Interviewer: The target is the protein component of ribonuclease P from Pseudomonadota, and the binder is a nanobody.

Target sequence: MASYPRTCRLTRPSEFQYVFERGLHRRVQVQGLFARVRESSSSQARLGFALSKRSLKHAVDRNRVKRLTRESFRLHREQLPRLDMVIITQSEVAQLNNAAILQQLDILWEQLSRLYPALKTTPQAKLTV

Starting design: DVQLVESGGGLVQPGGSLRLSCVASGFNVGDDGVGWVRQAPGKGLEWVSYIFGDVLTFYADSVEGRFAISRDNAKNTLYLQMNRLKPEDTAVYYCAKEYFVNIGIYQEGRFIAGQGTQVTVSS

Predicted starting complex, target first:
Amino acid sequence: MASYPRTCRLTRPSEFQYVFERGLHRRVQVQGLFARVRESSSSQARLGFALSKRSLKHAVDRNRVKRLTRESFRLHREQLPRLDMVIITQSEVAQLNNAAILQQLDILWEQLSRLYPALKTTPQAKLTV
Amino acid sequence: DVQLVESGGGLVQPGGSLRLSCVASGFNVGDDGVGWVRQAPGKGLEWVSYIFGDVLTFYADSVEGRFAISRDNAKNTLYLQMNRLKPEDTAVYYCAKEYFVNIGIYQEGRFIAGQGTQVTVSS
């Protein structure tokens, strides 16, 4: 049950461009990081990273954020809405320990689920009053 | 107050080159998403190229290999080097800055652009 398959990863430039282009993308921020998101054309949530050396100059910090995010995503991905998500960091994340980063990721997943309810979700969210 | 002033457009023959400049004020071109959008006669807007911080650079398929986006952070200026120009590159070119508006628990992306600079590729 290793469940971080290649099909749930954003790796190609066009996949990142899709998330970053046009005025349809959205951003959800928690402490130290945010996700740029767009409804995915695939049947599942997909994860990518755009971690800046400017915000995290040390490779060990960038690798730590990637590892923690991938592990948290792997554990939640079947419950996440069908989104393409690119994780971006702010410099504050370097001062957060692993538990704090994992707590912020839990908040992020909950907020995305509230924005795009997993059950009965269409490619475009319906009006919910 | 955010302002973007494009320059460097003009008339050029097919195969020629131009370099567009965009002087920005009210924000730093090195911080967030900035890029070039064009509008050909009778057409909608098309993203030509886009830089996100020091991490990602994108090009439209139709210009990849021919155009190069760059920045000079000291001059707060964005550039688009356009080589091997074709008639279909004829358009008004806009420098654009991405910004976000708060919508409840998320932010929605928008962009602001300058007045544009005309590029005409014609014999």
């Amino acid at each position: 049950m290793a469940s971080y398959p290649r099909t749930c990863r954003l790796t190609r430039p066009s996949e990142f461009q899709y998330v970053f282009e046009r005025g349809l993308h959205r951003r959800v921020q928690v402490q130290g990081l945010f996700a740029r998101v767009r409804e995915s054309s695939s049947s599942q949530a997909r994860l990518g990273f755009a971690l800046s050396k400017r915000s995290l100059k040390h490779a060990v910090d960038r690798n730590r954020v990637k590892r923690l995010t991938r592990e948290s995503f792997r554990l939640h991905r079947e419950q996440l809405p069908r989104l393409d998500m690119v994780i971006i960091t702010q410099s504050e994340v370097a001062q957060l320990n692993n538990a704090a980063i994992l707590q912020q990721l839990d908040i992020l997943w909950e907020q995305l689920s509230r924005l795009y309810p997993a059950l009965k979700t269409t490619p475009q969210a319906k009006l919910t009053v | 107050d955010v302002q973007l002033v494009e320059s460097g457009g003009g008339l050029v023959q097919p195969g020629g080159s131009l370099r567009l400049s965009c002087v920005a004020s009210g924000f730093n071109v090195g911080d967030d998403g900035v890029g070039w959008v064009r509008q050909a006669p009778g057409k909608g807007l098309e993203w030509v190229s886009y830089i996100f911080g020091d991490v990602l650079t994108f090009y439209a398929d139709s210009v990849e290999g021919r155009f190069a986006i760059s920045r000079d952070n000291a001059k707060n200026t964005l550039y688009l080097q356009m080589n091997r120009l074709k008639p279909e590159d004829t358009a008004v070119y806009y420098c654009a800055k991405e910004y976000f508006v708060n919508i409840g628990i998320y932010q929605e992306g928008r962009f602001i652009a300058g007045q544009g600079t005309q590029v005409t590729v014609s014999s």

How does the nanobody sit?

Designer: All structures and binding changes here are computed predictions, not observations. With each chain numbered sequentially, binder Y50, F52, L56 and F58 gather around the target's helical F20. Binder D54 and V55 meet the loop around target S52, while binder Q107 and G109 pair backbone to backbone with target R27 and H25.

Interviewer: What does the replacement E108H do? That glutamate only grazes target H25.

Designer: The predicted effect is negative, so the starting design remains the running best. The candidate has no reliable pose, and so faint a contact does not explain the loss.

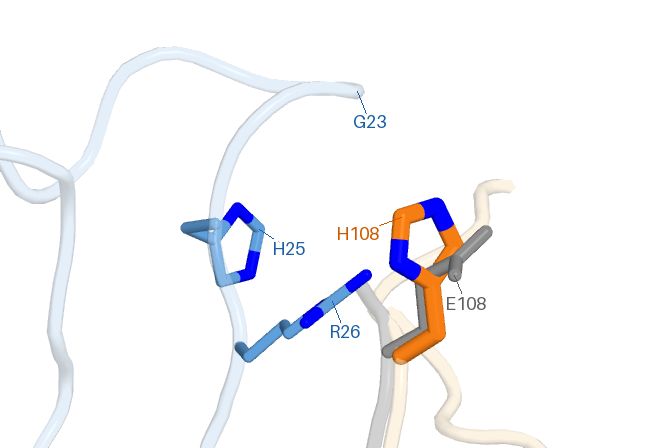
E108H beside target G23, H25 and R26, with the old side chain gray, the new one orange and target residues blue. These views use one predicted model apiece and draw its polar contacts as dashes; the description keeps to bonds found in a majority of the models.

Interviewer: And F52D, where the ring rests against target F20 and I88?

Designer: It is predicted to weaken binding greatly. No dependable pose emerges, probably because a charged group suits this hydrophobic patch poorly.

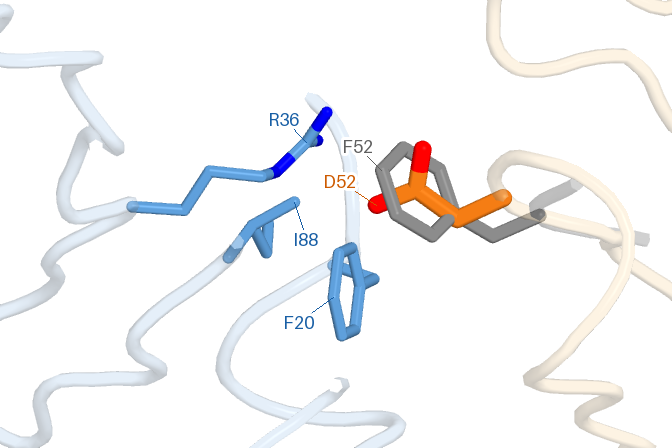
F52D with target F20, R36 and I88.

Interviewer: Binder D54 lies against target S52, hydrogen-bonding to it and to the backbone of target R54. What about D54R?

Designer: That is expected to hurt badly, and the binder's placement becomes uncertain. Arginine cannot accept hydrogen bonds as aspartate does, and target K53 and R54 may repel it.

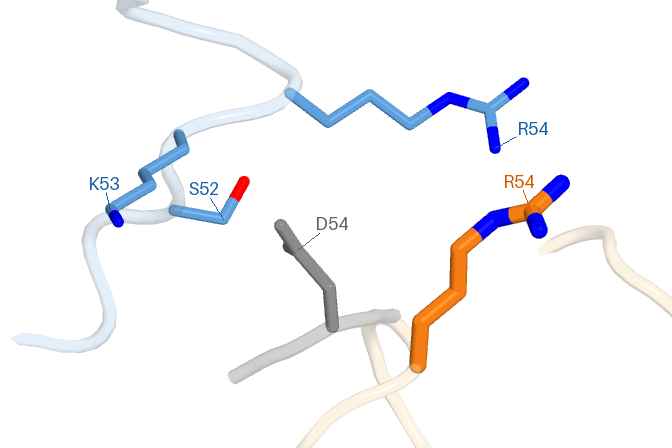
D54R with target S52, K53 and R54.

Interviewer: F100W changes a ring that touches target H25 and R27. How does it fare?

Designer: The modelled interface improves, and this becomes the running best. Tryptophan keeps both contacts and reaches target R26 and R36, so its broader ring probably covers these strands better. Elsewhere, the backbone of binder Y59 gains a hydrogen bond to target Q17, while binder E98 loses one to target H25.

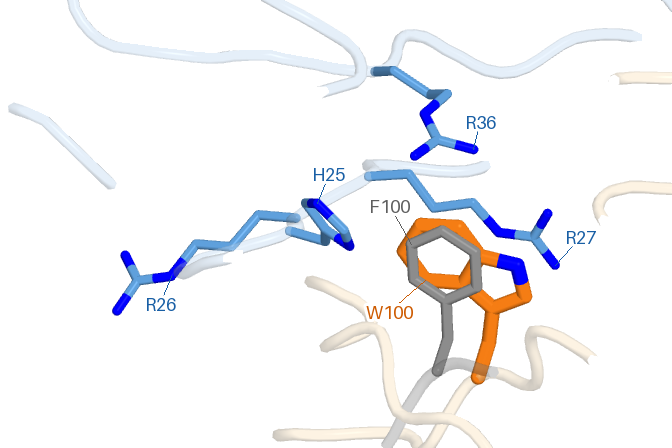
F100W with target H25, R26, R27 and R36.

Interviewer: What happens with F58D? The phenylalanine lies along target F16, Q17 and F20.

Designer: The predicted effect is strongly negative. There is no trustworthy pose, but aspartate presumably cannot cover the aromatic face of that helix as a ring does.

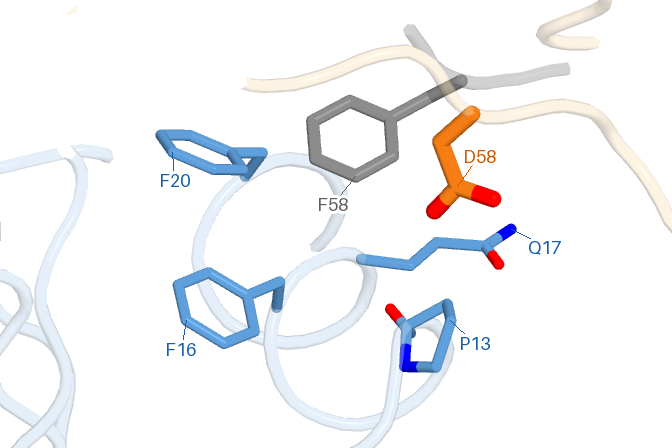
F58D with target P13, F16, Q17 and F20.

Interviewer: Take F52I+I105L. Binder F52 touches target F20 and I88, and binder I105 touches target R114 and L115.

Designer: The modelled interface deteriorates. Of those partners, I52 keeps only F20 and L105 only L115. Binder V55 also loses target S52, although binder E98 and Y106 gain hydrogen bonds. Thinner packing may be the cause, but neither replacement can be blamed alone.

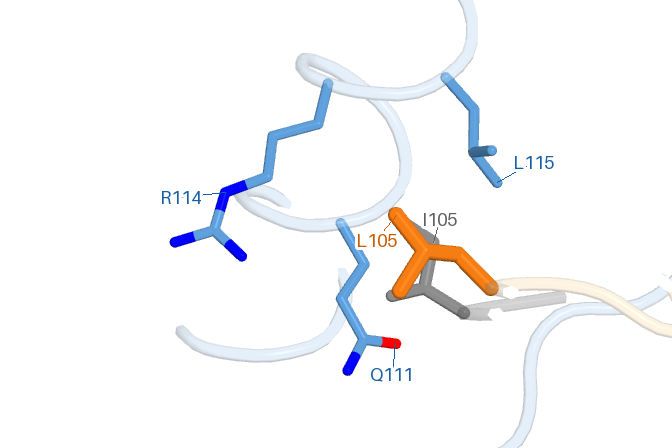
I105L with target Q111, R114 and L115.

Interviewer: What about G109D, at the glycine whose backbone pairs with that of target H25?

Designer: It is predicted to strengthen binding and joins F100W in the running best. In place of that pairing, the aspartate lies against target R22, forms a salt bridge with it and hydrogen-bonds to the backbone of target G23. Matching the loop's positive charge is the likely benefit. Binder F52 also gains target R36, while W100 loses target R26.

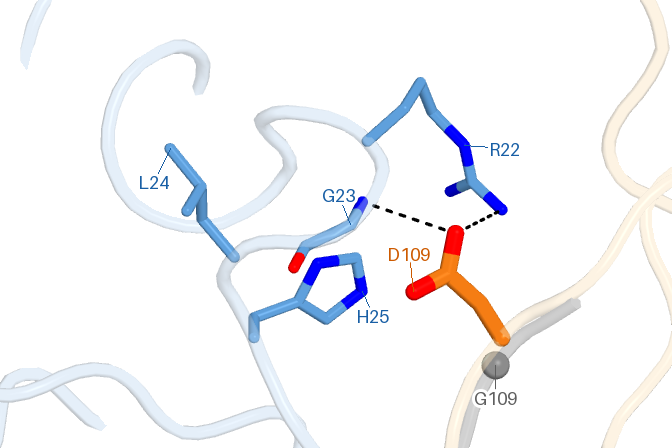
G109D with target R22, G23, L24 and H25.

Interviewer: Binder D54 now touches target S52 and bonds to the backbone of target K53, and binder V55 sits against target A50 and S52. What does D54N+V55L do?

Designer: The pair is expected to hurt a great deal, and it yields no reliable pose. Losing a negative charge by this basic loop could matter, as could crowding from leucine, but the two cannot be separated.

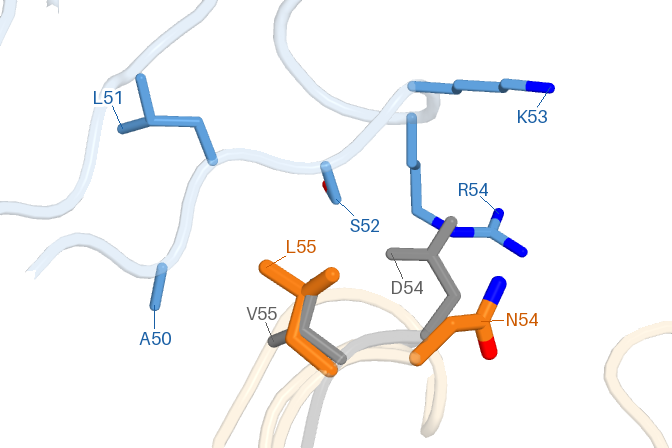
D54N+V55L with the target loop from A50 to R54.

Interviewer: And G53Q+W100V? The glycine has no consistent partner, while the tryptophan covers target H25, R27 and R36.

Designer: The modelled interface deteriorates sharply. Q53 touches and hydrogen-bonds to target S52, but V100 retains only target R27. Among other shifts, binder Q107 loses a hydrogen bond to target R27, while binder D54 and Y106 gain hydrogen bonds. Losing the broad ring plausibly outweighs the gains, though glutamine may contribute.

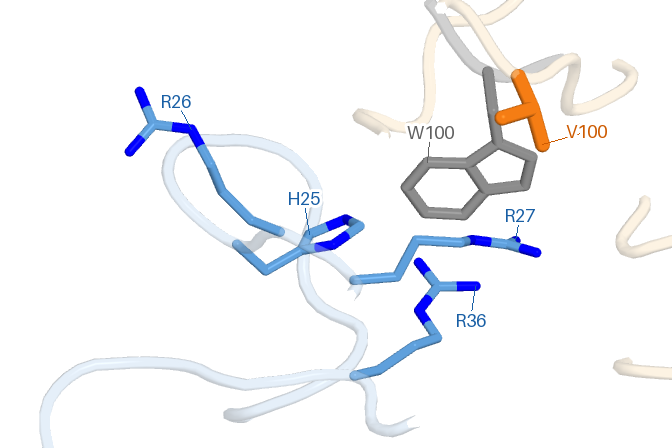
W100V with target H25, R26, R27 and R36.

Interviewer: Binder Y106 leans on target R26 and L115. How does Y106E turn out?

Designer: It is predicted to weaken binding substantially, with no well-defined pose. Glutamate might attract the arginine, but it probably cannot replace the ring's packing against leucine and the arginine's hydrocarbon stem.

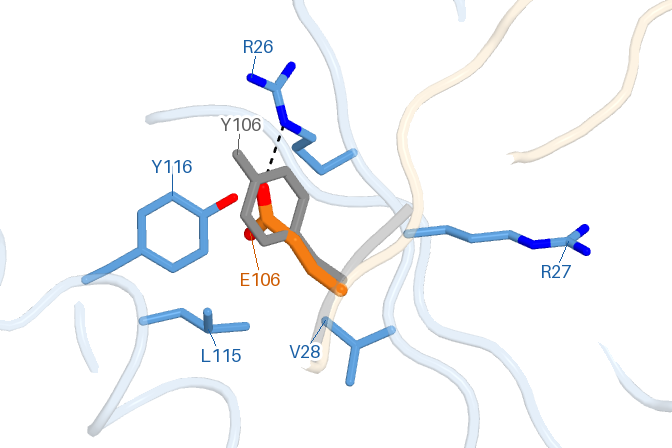
Y106E with target R26, V28 and L115 among the residues drawn.

Interviewer: In G53L+I103R, neither original residue has a lasting contact with the target. What is the result?

Designer: The predicted effect is positive, and both replacements enter the running best. L53 rests on target S52, while R103 still has no regular partner. Binder D54 gains a hydrogen bond to target S52 and contact with target R54, and binder D109 reaches target H25. Leucine may help seat the target loop, but an indirect contribution from arginine cannot be excluded.

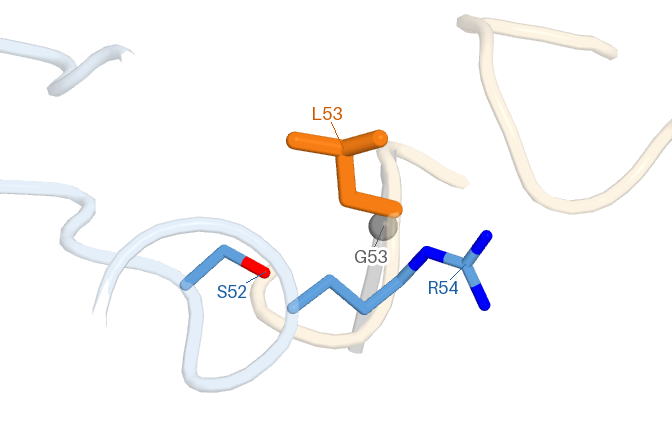
G53L with target S52 and R54.

Interviewer: Binder Y50 now presses against target F20 and R22 and hydrogen-bonds to target R22 and R36. What about Y50G?

Designer: It is expected to hurt severely, and the candidate cannot be placed with confidence. Glycine removes both ring and hydroxyl, probably leaving a gap, and it may also loosen the backbone.

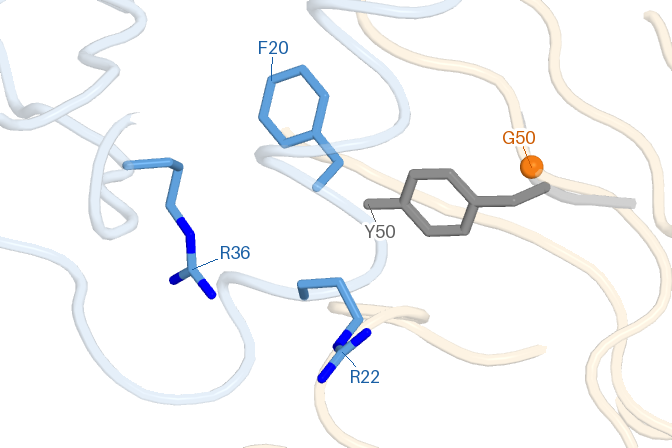
Y50G with target F20, R22 and R36.

Interviewer: What does G30D do, where the glycine's backbone hydrogen-bonds to target R54?

Designer: The predicted effect is about neutral, so the running best keeps glycine. Aspartate retains the bond and adds packing and a salt bridge with target R54. Binder D32 also pairs with target R36, but binder D54 loses its packing against target R54. The contacts do not clearly explain why the extra salt bridges bring no gain.

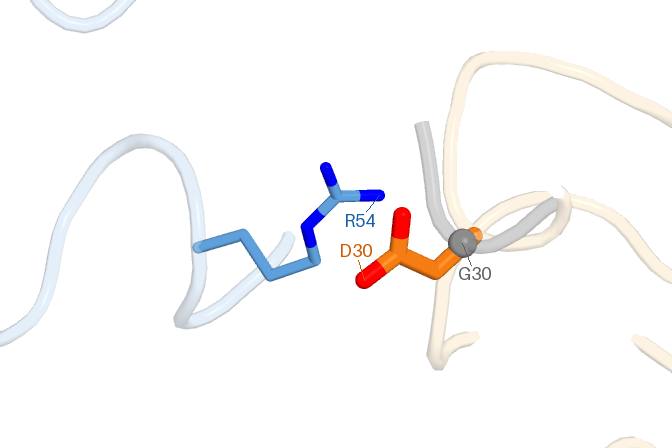
G30D with target R54.

Interviewer: And Y50A, at the tyrosine that engages target F20, R22 and R36?

Designer: The modelled interface deteriorates greatly. Alanine makes no persistent contact, binder F52 loses target R36 and I88, and binder E98 loses packing against target R22, which binder F111 now touches. Since alanine and glycine both fare poorly, the missing side chain is a likelier cause than backbone flexibility.

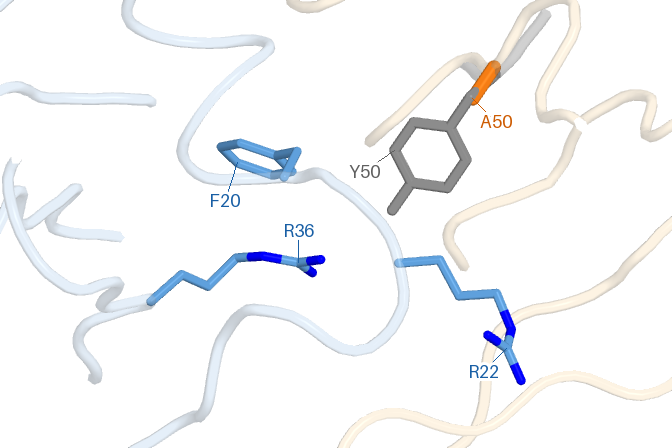
Y50A with target F20, R22 and R36.

Interviewer: Consider W100D+D109Q. The tryptophan covers target H25, R27 and R36. The aspartate has a salt bridge to target R22, a bond to the backbone of target G23 and contact with target H25.

Designer: Together they are predicted to weaken binding by a wide margin. D100 has only a salt bridge to target R27, and Q109 only touches target H25. Binder Y50 and E98 also lose contacts with target R22, though binder F111 gains one. The new salt bridge probably cannot repay the lost ring and the disrupted network, but each replacement's share is unknown.

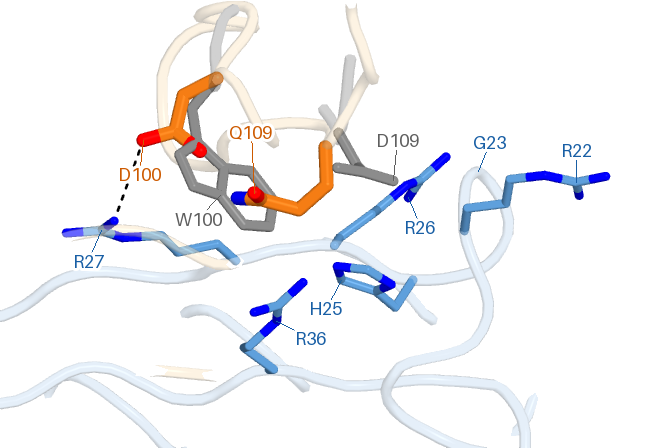
W100D+D109Q with target R22, G23, H25, R26, R27 and R36.

Interviewer: Which candidate ranks highest overall?

Designer: The one carrying G53L+F100W+I103R+G109D. Its modelled interface is confident and improves greatly on the start.

Final design: DVQLVESGGGLVQPGGSLRLSCVASGFNVGDDGVGWVRQAPGKGLEWVSYIFLDVLTFYADSVEGRFAISRDNAKNTLYLQMNRLKPEDTAVYYCAKEYWVNRGIYQEDRFIAGQGTQVTVSS

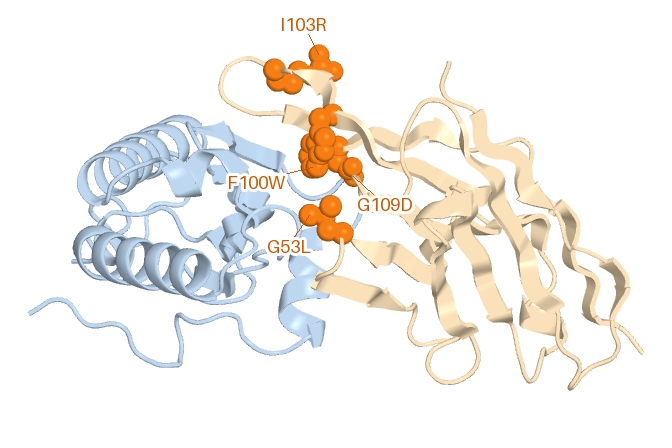
The whole final complex, with the target pale blue, the binder pale orange and side chains that differ from the start as orange spheres.

Interviewer: What does this target want from a binder?

Designer: The predictions favor aromatic side chains at binder positions 50, 52 and 58 around target F20, with Y50 also hydrogen-bonding to target R22 and R36. They favor a broad tryptophan at 100 across target H25, R27 and R36, and tyrosine at 106 against target R26 and L115.

They also favor aspartate at particular loop sites: binder 109 facing target R22, and binder 54 beside target S52. Binder L53 and R103 are supported only as a pair, and glutamate is preferred to histidine at 108.

They argue against shrinking Y50, putting a positive charge at 54, or trading interface rings for acids. Although this target surface is rich in arginine, an added salt bridge is not always expected to help, as G30D shows, so preserving the aromatic packing comes first.